# Editing a minibinder against an anti-sigma factor antagonist

The target is an anti-sigma factor antagonist from Micromonosporaceae.

Target sequence: MGYNVETGKEAAMVSKYGISITNGVCGIKLAGELDFANSEQVSDWLFNVIEKNSCPVFELDLAELGFLDSSGISVLVIAARLINRRGAKLQSVNPQPAVRRVIDTTGVNTVLGLR

Starting binder sequence: MREQLKELVEVVNEFARRSRNPLAKRFYRPVAGTLELAREAGTATADKVRELLELAEAGARRYGVDMEEVMDALYEIIRQ

A model of the two together, with the target as the first chain:
Amino acid sequence: MGYNVETGKEAAMVSKYGISITNGVCGIKLAGELDFANSEQVSDWLFNVIEKNSCPVFELDLAELGFLDSSGISVLVIAARLINRRGAKLQSVNPQPAVRRVIDTTGVNTVLGLR
Amino acid sequence: MREQLKELVEVVNEFARRSRNPLAKRFYRPVAGTLELAREAGTATADKVRELLELAEAGARRYGVDMEEVMDALYEIIRQ
Repeated sequence: MGYNVETGKEAAMVSKYGISITNGVCGIKLAGELDFANSEQVSDWLFNVIEKNSCPVFELDLAELGFLDSSGISVLVIAARLINRRGAKLQSVNPQPAVRRVIDTTGVNTVLGLR
Repeated sequence: MREQLKELVEVVNEFARRSRNPLAKRFYRPVAGTLELAREAGTATADKVRELLELAEAGARRYGVDMEEVMDALYEIIRQ
């Protein structure tokens, strides 16, 4: 299961994303790109998911995310702050090398709970 | 490096605030945010800061956001 509703021009600039909830963990998957062009759409979805779910842990699966810029970092940091404000934890897993580099370069690996 | 990062954040925020272009405001706010995170972490090196500026410059070019005035100001700060 997962949340995959994007069928249009996603190969060009549109991010794909979904959520699954298992044993108190809200798994959030981001695929494709998260950047200035789509950050508003992704943030609208992501923040709504965080607001609507009372999971003690949110897990961000980055295995299929191929591109991330400053706008995308901002979205993820705001998500982390929303999660932490509610007393929940954010952890992140499986970043591809290029995305890991951006996270490390911006210094947000700790904020995103990156293992 | 901490004082230079503080000044970089202030300059980027000022450009975002003064801009009459909503696209530029939306673009530069996350740039200031990532510089502030680096400042708070206290572990940024000159090379890391340069990489952050290069990422911002590439994004500005890709999305057609004016970058020359901002880059001139930021370069002056790093040169100090």

Every structure here is a computed model, and whether an edit strengthens, weakens or preserves binding is likewise predicted rather than measured.

## K48Q and G59K

Both edits sit in the binder's third helix, where Lys48 grazes the target's Thr105 and Gly59 makes no lasting contact. What the pair does, basically, is boost predicted binding by a large margin, and this variant becomes the running best.

Gln48 settles against Thr105, while Lys59 lies along the target's Phe67 and forms salt bridges with its Glu33 and Asp35. The binder's Leu37 and Leu55 also gain contact with the target's Ser70 and Ala98, respectively. Placing a positive charge beside an acidic patch is a plausible source of the gain, though Gln48 may contribute too.

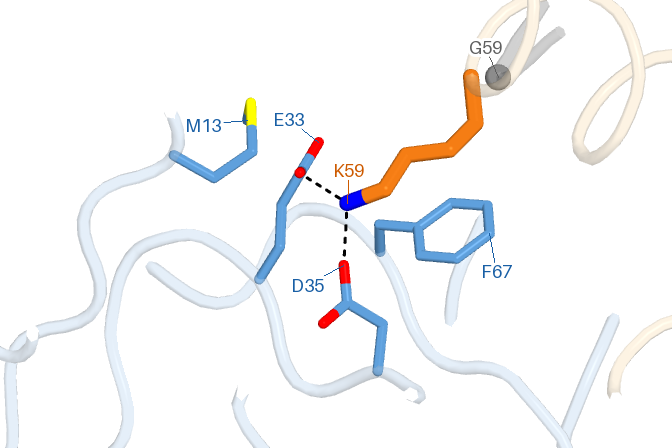
G59K near the target's Met13, Glu33, Asp35 and Phe67, with the old binder overlaid on the new pose, the old side chain gray, the new one orange and target residues blue. In every panel, a dashed line is a polar contact in that particular model; the text goes by what most predictions agree on, which may be fewer bonds.

## P30A and L37M

In the second helix, Pro30 touches the target's Phe36 and Asp69 and makes a backbone hydrogen bond with Ser70. Leu37 rests against the target's Ser70, Ile73 and Thr106. With these edits, predicted binding improves greatly over the running best, and both carry forward.

Ala30 keeps the Phe36 contact and the hydrogen bond, Met37 has the same partners as leucine, and the binder's Arg26 gains a hydrogen bond to the backbone of Phe36. Proline lacks the backbone NH that helices rely on, so alanine may let this stretch sit better, but this variant cannot separate the two edits.

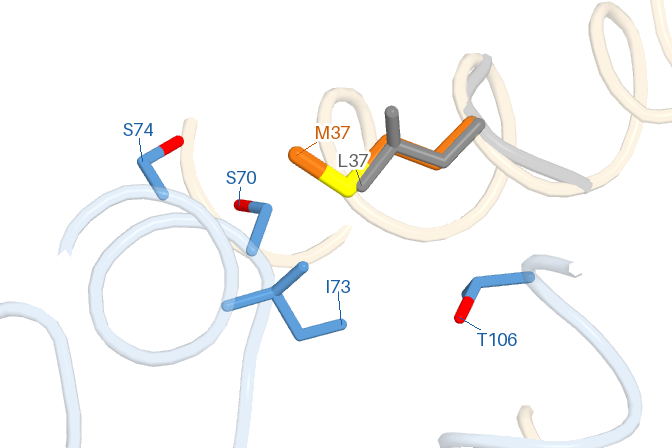
L37M beside the target's Ser70, Ile73, Ser74 and Thr106.

## T34L and R62K

Thr34, in the second helix, hydrogen-bonds to the backbone of the target's Ser70. Arg62, in the third, forms a salt bridge with the target's Glu33. Here the edits lower predicted binding, and neither is kept.

Lys62 preserves the salt bridge. Leu34 touches Asp69 and Ser70 but has no hydroxyl to offer, and the binder's Tyr63 loses its hydrogen bond to Asp35 and its contact with Phe36. Trading a polar anchor for a greasy side chain is a likely cost, although the lysine could share the blame.

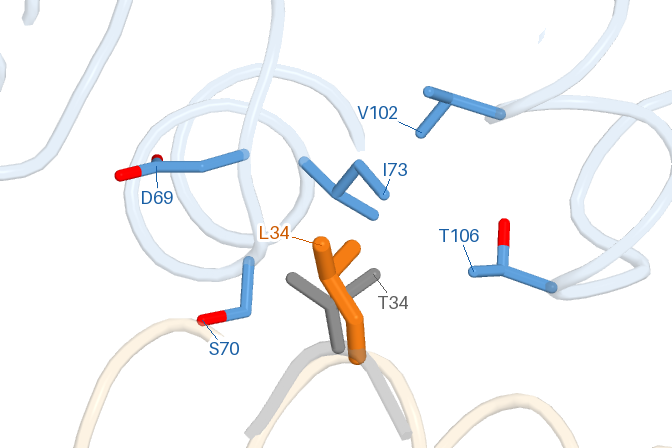
T34L with the target's Asp69, Ser70, Ile73, Val102 and Thr106.

## G33Y

The binder's Gly33, in the second helix, only brushes the target's Ser70. Against the target, G33Y makes for a much worse predicted binder and is dropped.

Tyr33 merely skims Ser70 and Ser74, so the contacts say little about the loss. Perhaps the helix needs to approach closely here, and a large ring gets in the way.

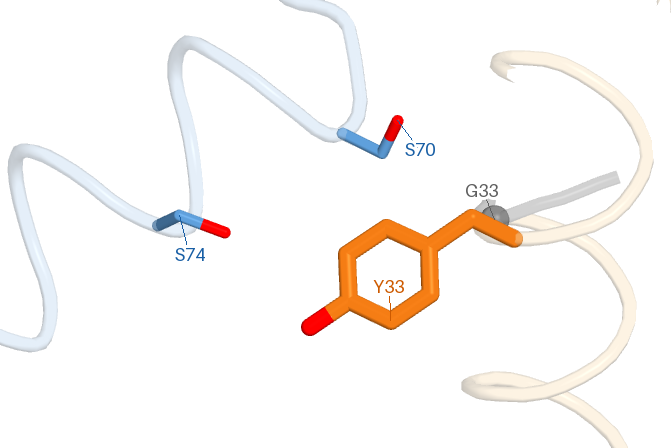
G33Y next to the target's Ser70 and Ser74.

## L55H

Leu55, in the third helix, leans on the target's Ala98. Relative to the running best, L55H is predicted to bind better, and it takes over that role.

His55 keeps Ala98, adds Phe67 and Val102, and hydrogen-bonds to the backbone of the target's Leu68. Histidine seems to suit a site that mixes nonpolar side chains with exposed backbone, since its ring can both pack and hydrogen-bond. The gain comes even though the binder's Leu23 leaves Phe36 and its Tyr63 stops bonding to Asp35.

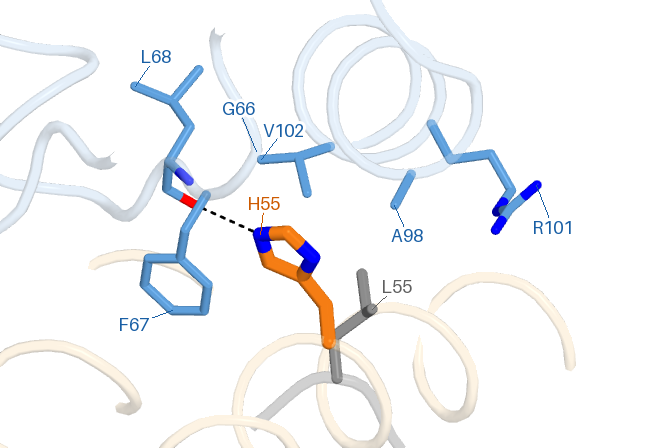
L55H among the target's Gly66, Phe67, Leu68, Ala98, Arg101 and Val102.

## A56H

Next door, Ala56 makes glancing contact with the target's Phe67. What A56H does, basically, is leave predicted binding as it was, so alanine stays.

His56 meets the target's Asp69, as does the binder's Ala30, but the histidine makes no hydrogen bond or salt bridge. The position appears to have room for a ring without rewarding it.

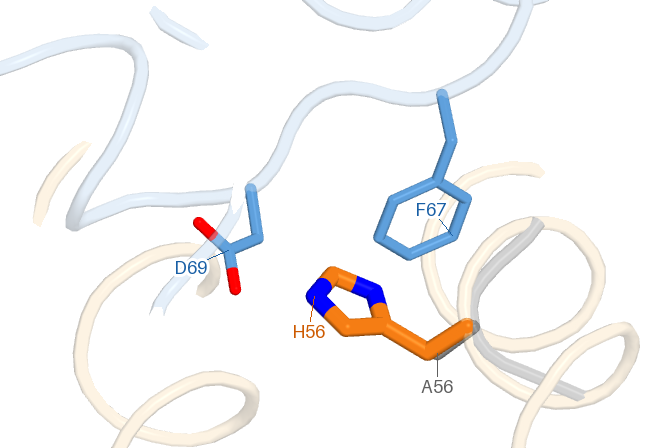
A56H near the target's Phe67 and Asp69.

## R2S and M71F

Arg2 in the first helix and Met71 in the fourth have no persistent contact with the target. With this pair, predicted binding deteriorates versus the running best, and both edits are discarded.

Neither new residue reaches the target. Elsewhere, the binder's Leu23 and Glu51 gain packing against Phe36 and Arg101, respectively, which does not explain a loss. An effect on the binder's own fold is possible.

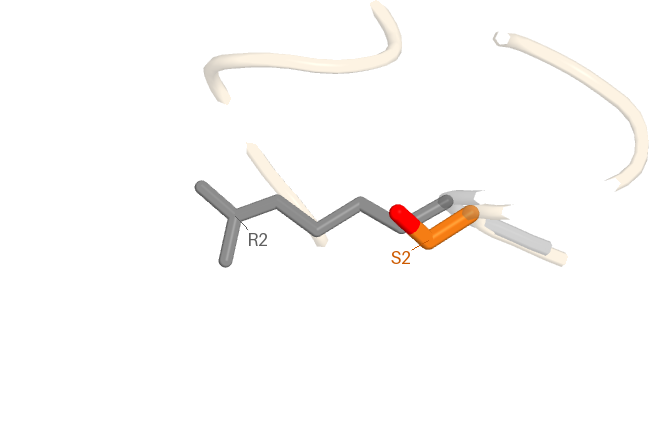
R2S, with no target residue close enough to draw.

## M37L and M71F

Met37 lies against the target's Ser70, Ile73 and Thr106, while Met71 is away from the interface. Here the edits sharply lower predicted binding and are set aside.

Leu37 keeps methionine's partners and Phe71 stays clear of the target. A few contacts appear elsewhere, but the binder's His55 loses its hydrogen bond to Leu68. Both variants containing Phe71 fare poorly, hinting that the rigid ring disturbs how the binder's helices fit together, although it is not tested alone.

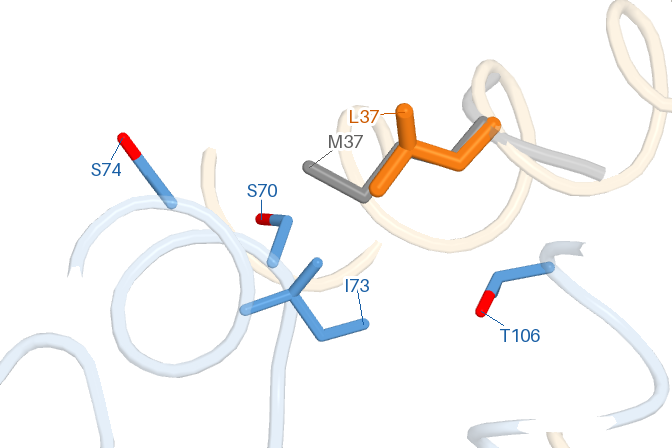
M37L beside the target's Ser70, Ile73, Ser74 and Thr106.

## R62A and Y63D

In the third helix, Arg62 touches the target's Met13 and pairs with its Glu33, while Tyr63 sits against its Phe36. Against the target, these edits make for a worse predicted binder and are not kept.

Neither Ala62 nor Asp63 holds any contact. The binder's Leu52 and His55 also lose Val102, and the bond from His55 to Leu68 disappears. Removing a salt bridge and an aromatic contact, while adding negative charge near an acidic patch, probably loosens this helix.

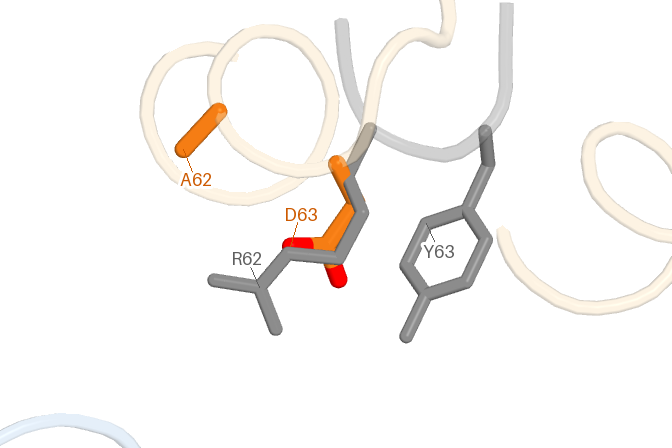
Y63D and R62A, with the old binder overlaid on the new pose and no target residue close enough to draw.

## G33Y and L52V

The binder's Gly33 lightly touches the target's Ser70, and Leu52, in the third helix, nestles against its Val102 and Thr105. Relative to the running best, this variant is predicted to bind much worse, and it is dropped.

Tyr33 now presses against Ser70, and Val52 retains both of leucine's partners. G33Y caused a large loss by itself earlier, so it could account for this one, leaving valine's effect unknown.

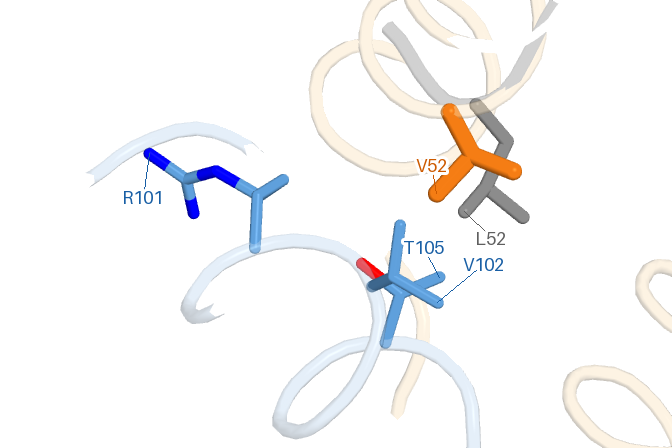
L52V near the target's Arg101, Val102 and Thr105.

## A38N

Ala38, in the second helix, sits against the target's Thr105. What A38N does, basically, is reduce predicted binding severely, so alanine remains.

The model cannot place this variant on the target with confidence, so there are no reliable contacts to read. Asparagine is larger, more polar and less at home in a helix than alanine, and any of these could matter at a snug site.

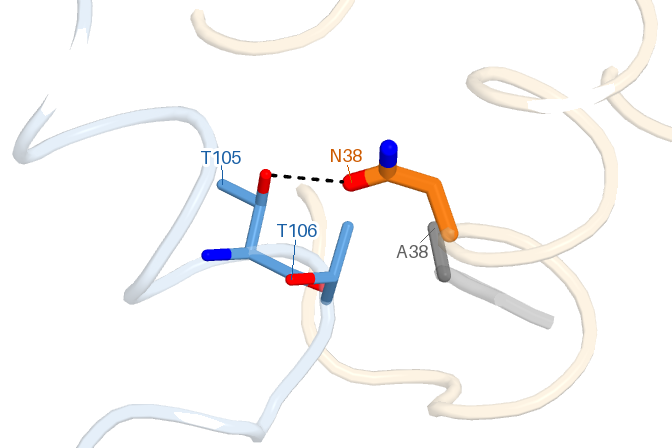
A38N by the target's Thr105 and Thr106.

## M37L and A56H

Met37 contacts the target's Ser70, Ile73 and Thr106, and Ala56 grazes its Phe67. With these edits, predicted binding holds steady versus the running best, which stays in place.

Leu37 covers the same residues, His56 only skims Phe67 and Asp69, and the binder's Arg62 slips off Met13. Both positions seem tolerant, which adds to the suspicion that Phe71 was involved when M37L last appeared.

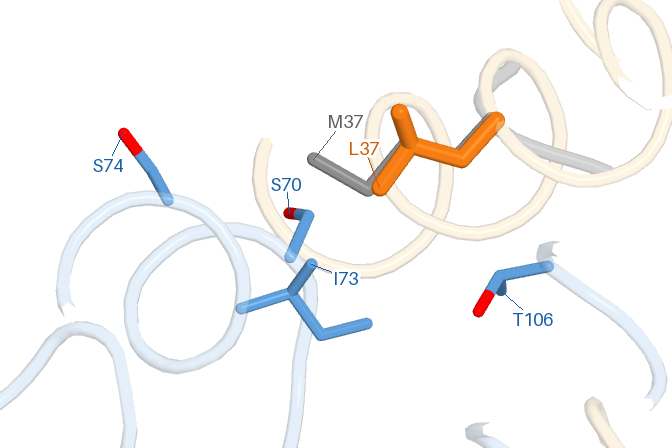
M37L with the target's Ser70, Ile73, Ser74 and Thr106.

## R18E and S19T

Arg18 in the first helix and Ser19 in the following loop make no sustained contact with the target. Here the edits keep predicted binding steady and are not adopted.

Glu18 and Thr19 stay off the interface too, which probably explains why even a charge reversal goes unnoticed.

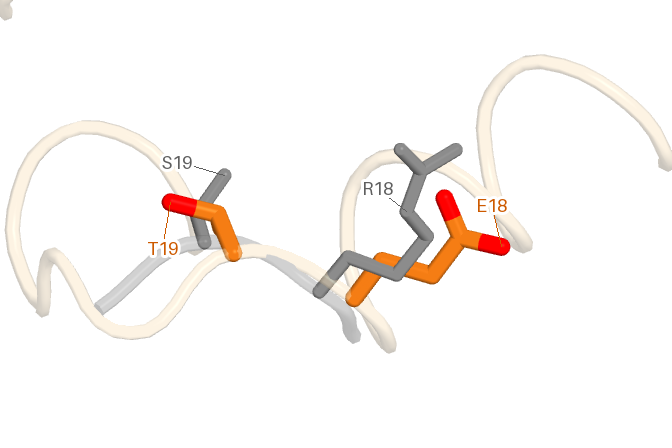
R18E and S19T, with no target residue close enough to draw.

## M37L and E69K

Met37 rests on the target's Ser70, Ile73 and Thr106, whereas the binder's Glu69, in the fourth helix, has no regular target partner. Against the target, the pair makes for an essentially unchanged binder in the prediction, and the running best stands.

Leu37 again preserves the contacts and Lys69 finds none. This charge, too, is probably too remote to matter.

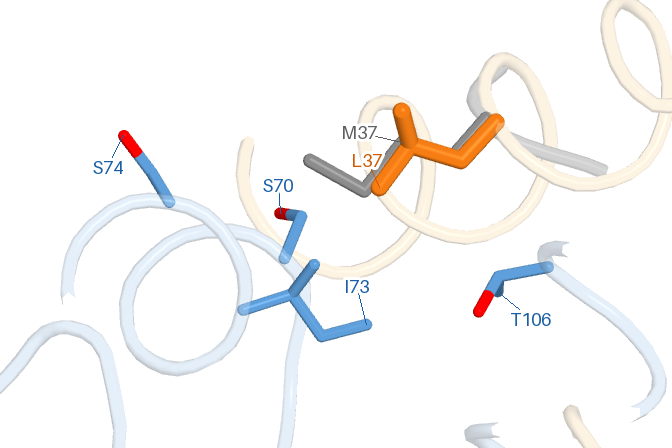
M37L near the target's Ser70, Ile73, Ser74 and Thr106.

## L52M

Leu52 is tucked against the target's Val102 and Thr105. Relative to the running best, L52M is expected to bind worse, so leucine stays.

Met52 touches the same residues, and the binder's Glu51 and Ala56 gain some packing. However, the neighboring His55 loses both its Val102 contact and its hydrogen bond to Leu68. Leucine's branched shape may help seat the helix so that the histidine can reach these partners.

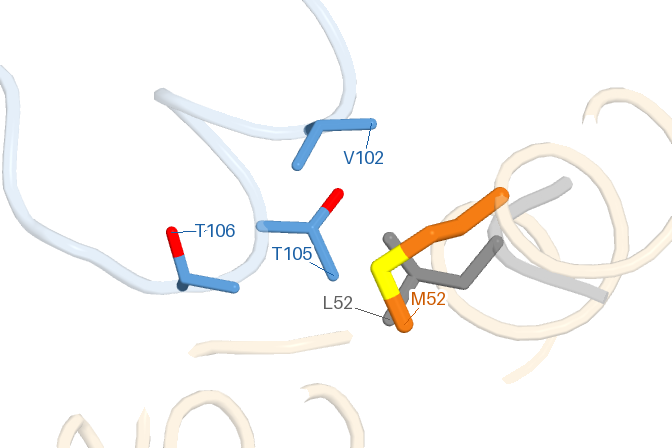
L52M beside the target's Val102, Thr105 and Thr106.

## M37L

This time Met37, with its contacts to the target's Ser70, Ile73 and Thr106, is edited alone. What M37L does, basically, is leave predicted binding where it was, and methionine is retained.

Leu37 makes the same contacts, so either hydrophobic side chain appears to serve. That suggests P30A drove the earlier gain it shared with L37M, though the binder has since acquired His55.

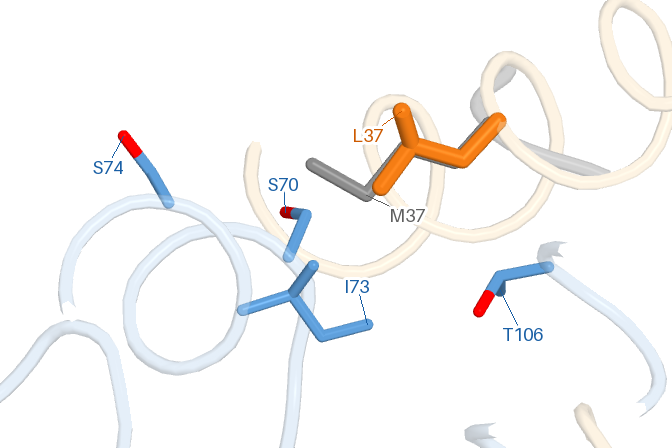
M37L alongside the target's Ser70, Ile73, Ser74 and Thr106.

## A38L and Y63L

Ala38 meets the target's Thr105, and Tyr63 meets its Phe36. With these edits, predicted binding deteriorates steeply versus the running best, and neither carries forward.

Leu38 reaches Thr105 and Thr106, and Leu63 reaches Met13 and Phe36. Despite these and other added contacts, the binder's Leu52 comes away from Val102 and Thr105, and His55 loses its bond to Leu68. Extra bulk at 38 may wedge the surfaces apart, which would fit the asparagine result, but losing the tyrosine could also contribute.

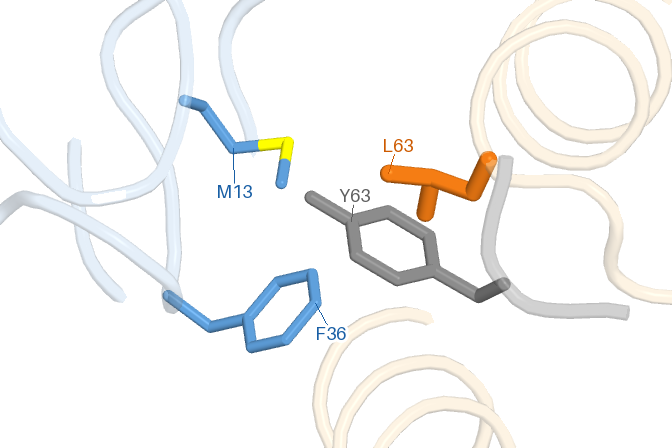
Y63L near the target's Met13 and Phe36, with the old binder overlaid on the new pose.

## R18E

Arg18, which has no stable contact with the target, now changes by itself. Here R18E keeps predicted binding steady, and the running best is unchanged.

Glu18 also stays clear of the target. The binder's Arg62 loses its contact with Met13 at no apparent cost, suggesting that this contact is dispensable.

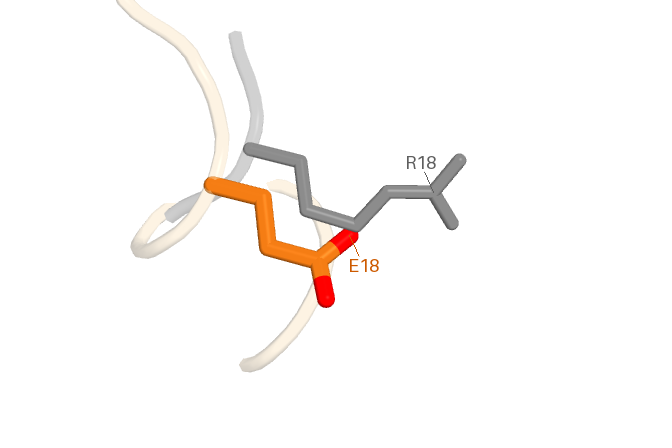
R18E, with no target residue close enough to draw.

## E51L and K59E

In the third helix, Glu51 forms a salt bridge with the target's Arg101, while Lys59 bridges to its Glu33 and Asp35 and lies along Phe67. Against the target, these edits make for a far worse predicted binder and are discarded.

Leu51 still touches Arg101 and Glu59 still touches Phe67, but their salt bridges are gone. The binder's His55 shifts its hydrogen bond from Leu68 to Gly66 and, like Leu52, loses Val102. Glu59 is probably repelled by the acidic patch, though the cost cannot be divided between the edits.

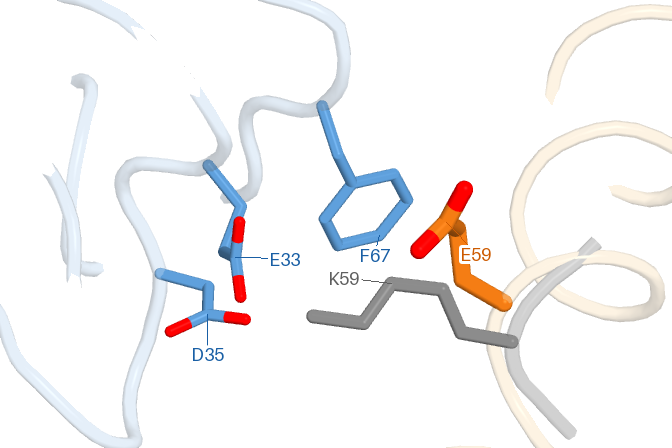
K59E by the target's Glu33, Asp35 and Phe67.

## The overall best and what this target wants

The best design carries P30A, L37M, K48Q, L55H and G59K. It is predicted to bind far better than the start, with a confidently modelled interface.

Final binder sequence: MREQLKELVEVVNEFARRSRNPLAKRFYRAVAGTLEMAREAGTATADQVRELLEHAEAKARRYGVDMEEVMDALYEIIRQ

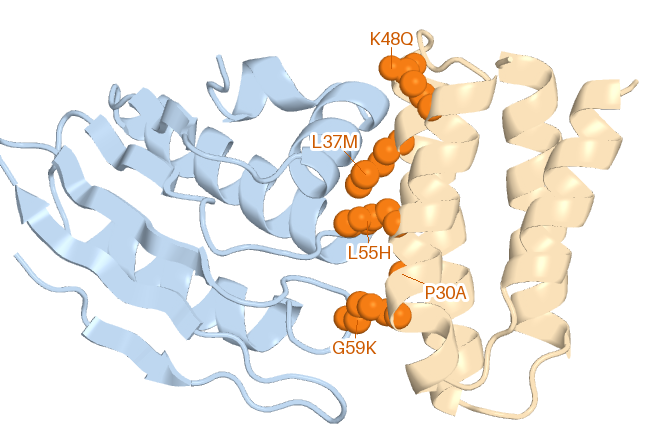
The final complex, with the target pale blue, the binder pale orange and side chains that differ from the start as orange spheres.

The binder's second and third helices carry the interface. Along the second, the predictions favor small residues at 30, 33 and 38, a hydrogen-bonding threonine at 34 facing the target's Ser70, and either methionine or leucine at 37 against Ile73 and Thr106. The binder's Arg26, Phe27, Ala30 and Tyr63 gather around the target's Phe36.

Along the third helix, the predictions favor complementary charges: Glu51 opposite the target's Arg101, Lys59 opposite Glu33 and Asp35, and Arg62 opposite Glu33. Gln48 meets Thr105, leucine at 52 covers Val102 and Thr105, and histidine at 55 combines packing with a hydrogen bond to the backbone of Leu68. His55 has the clearest support as a single edit, and its bond vanishes in several variants predicted to be weaker, whereas many of the other preferences rest on paired edits.

The predictions argue against bulk at 33 or 38, methionine at 52, acidic residues at 59 or 63, and possibly phenylalanine at 71. Binder positions 18, 19, 56 and 69 tolerate the edits tried but offer no predicted gain.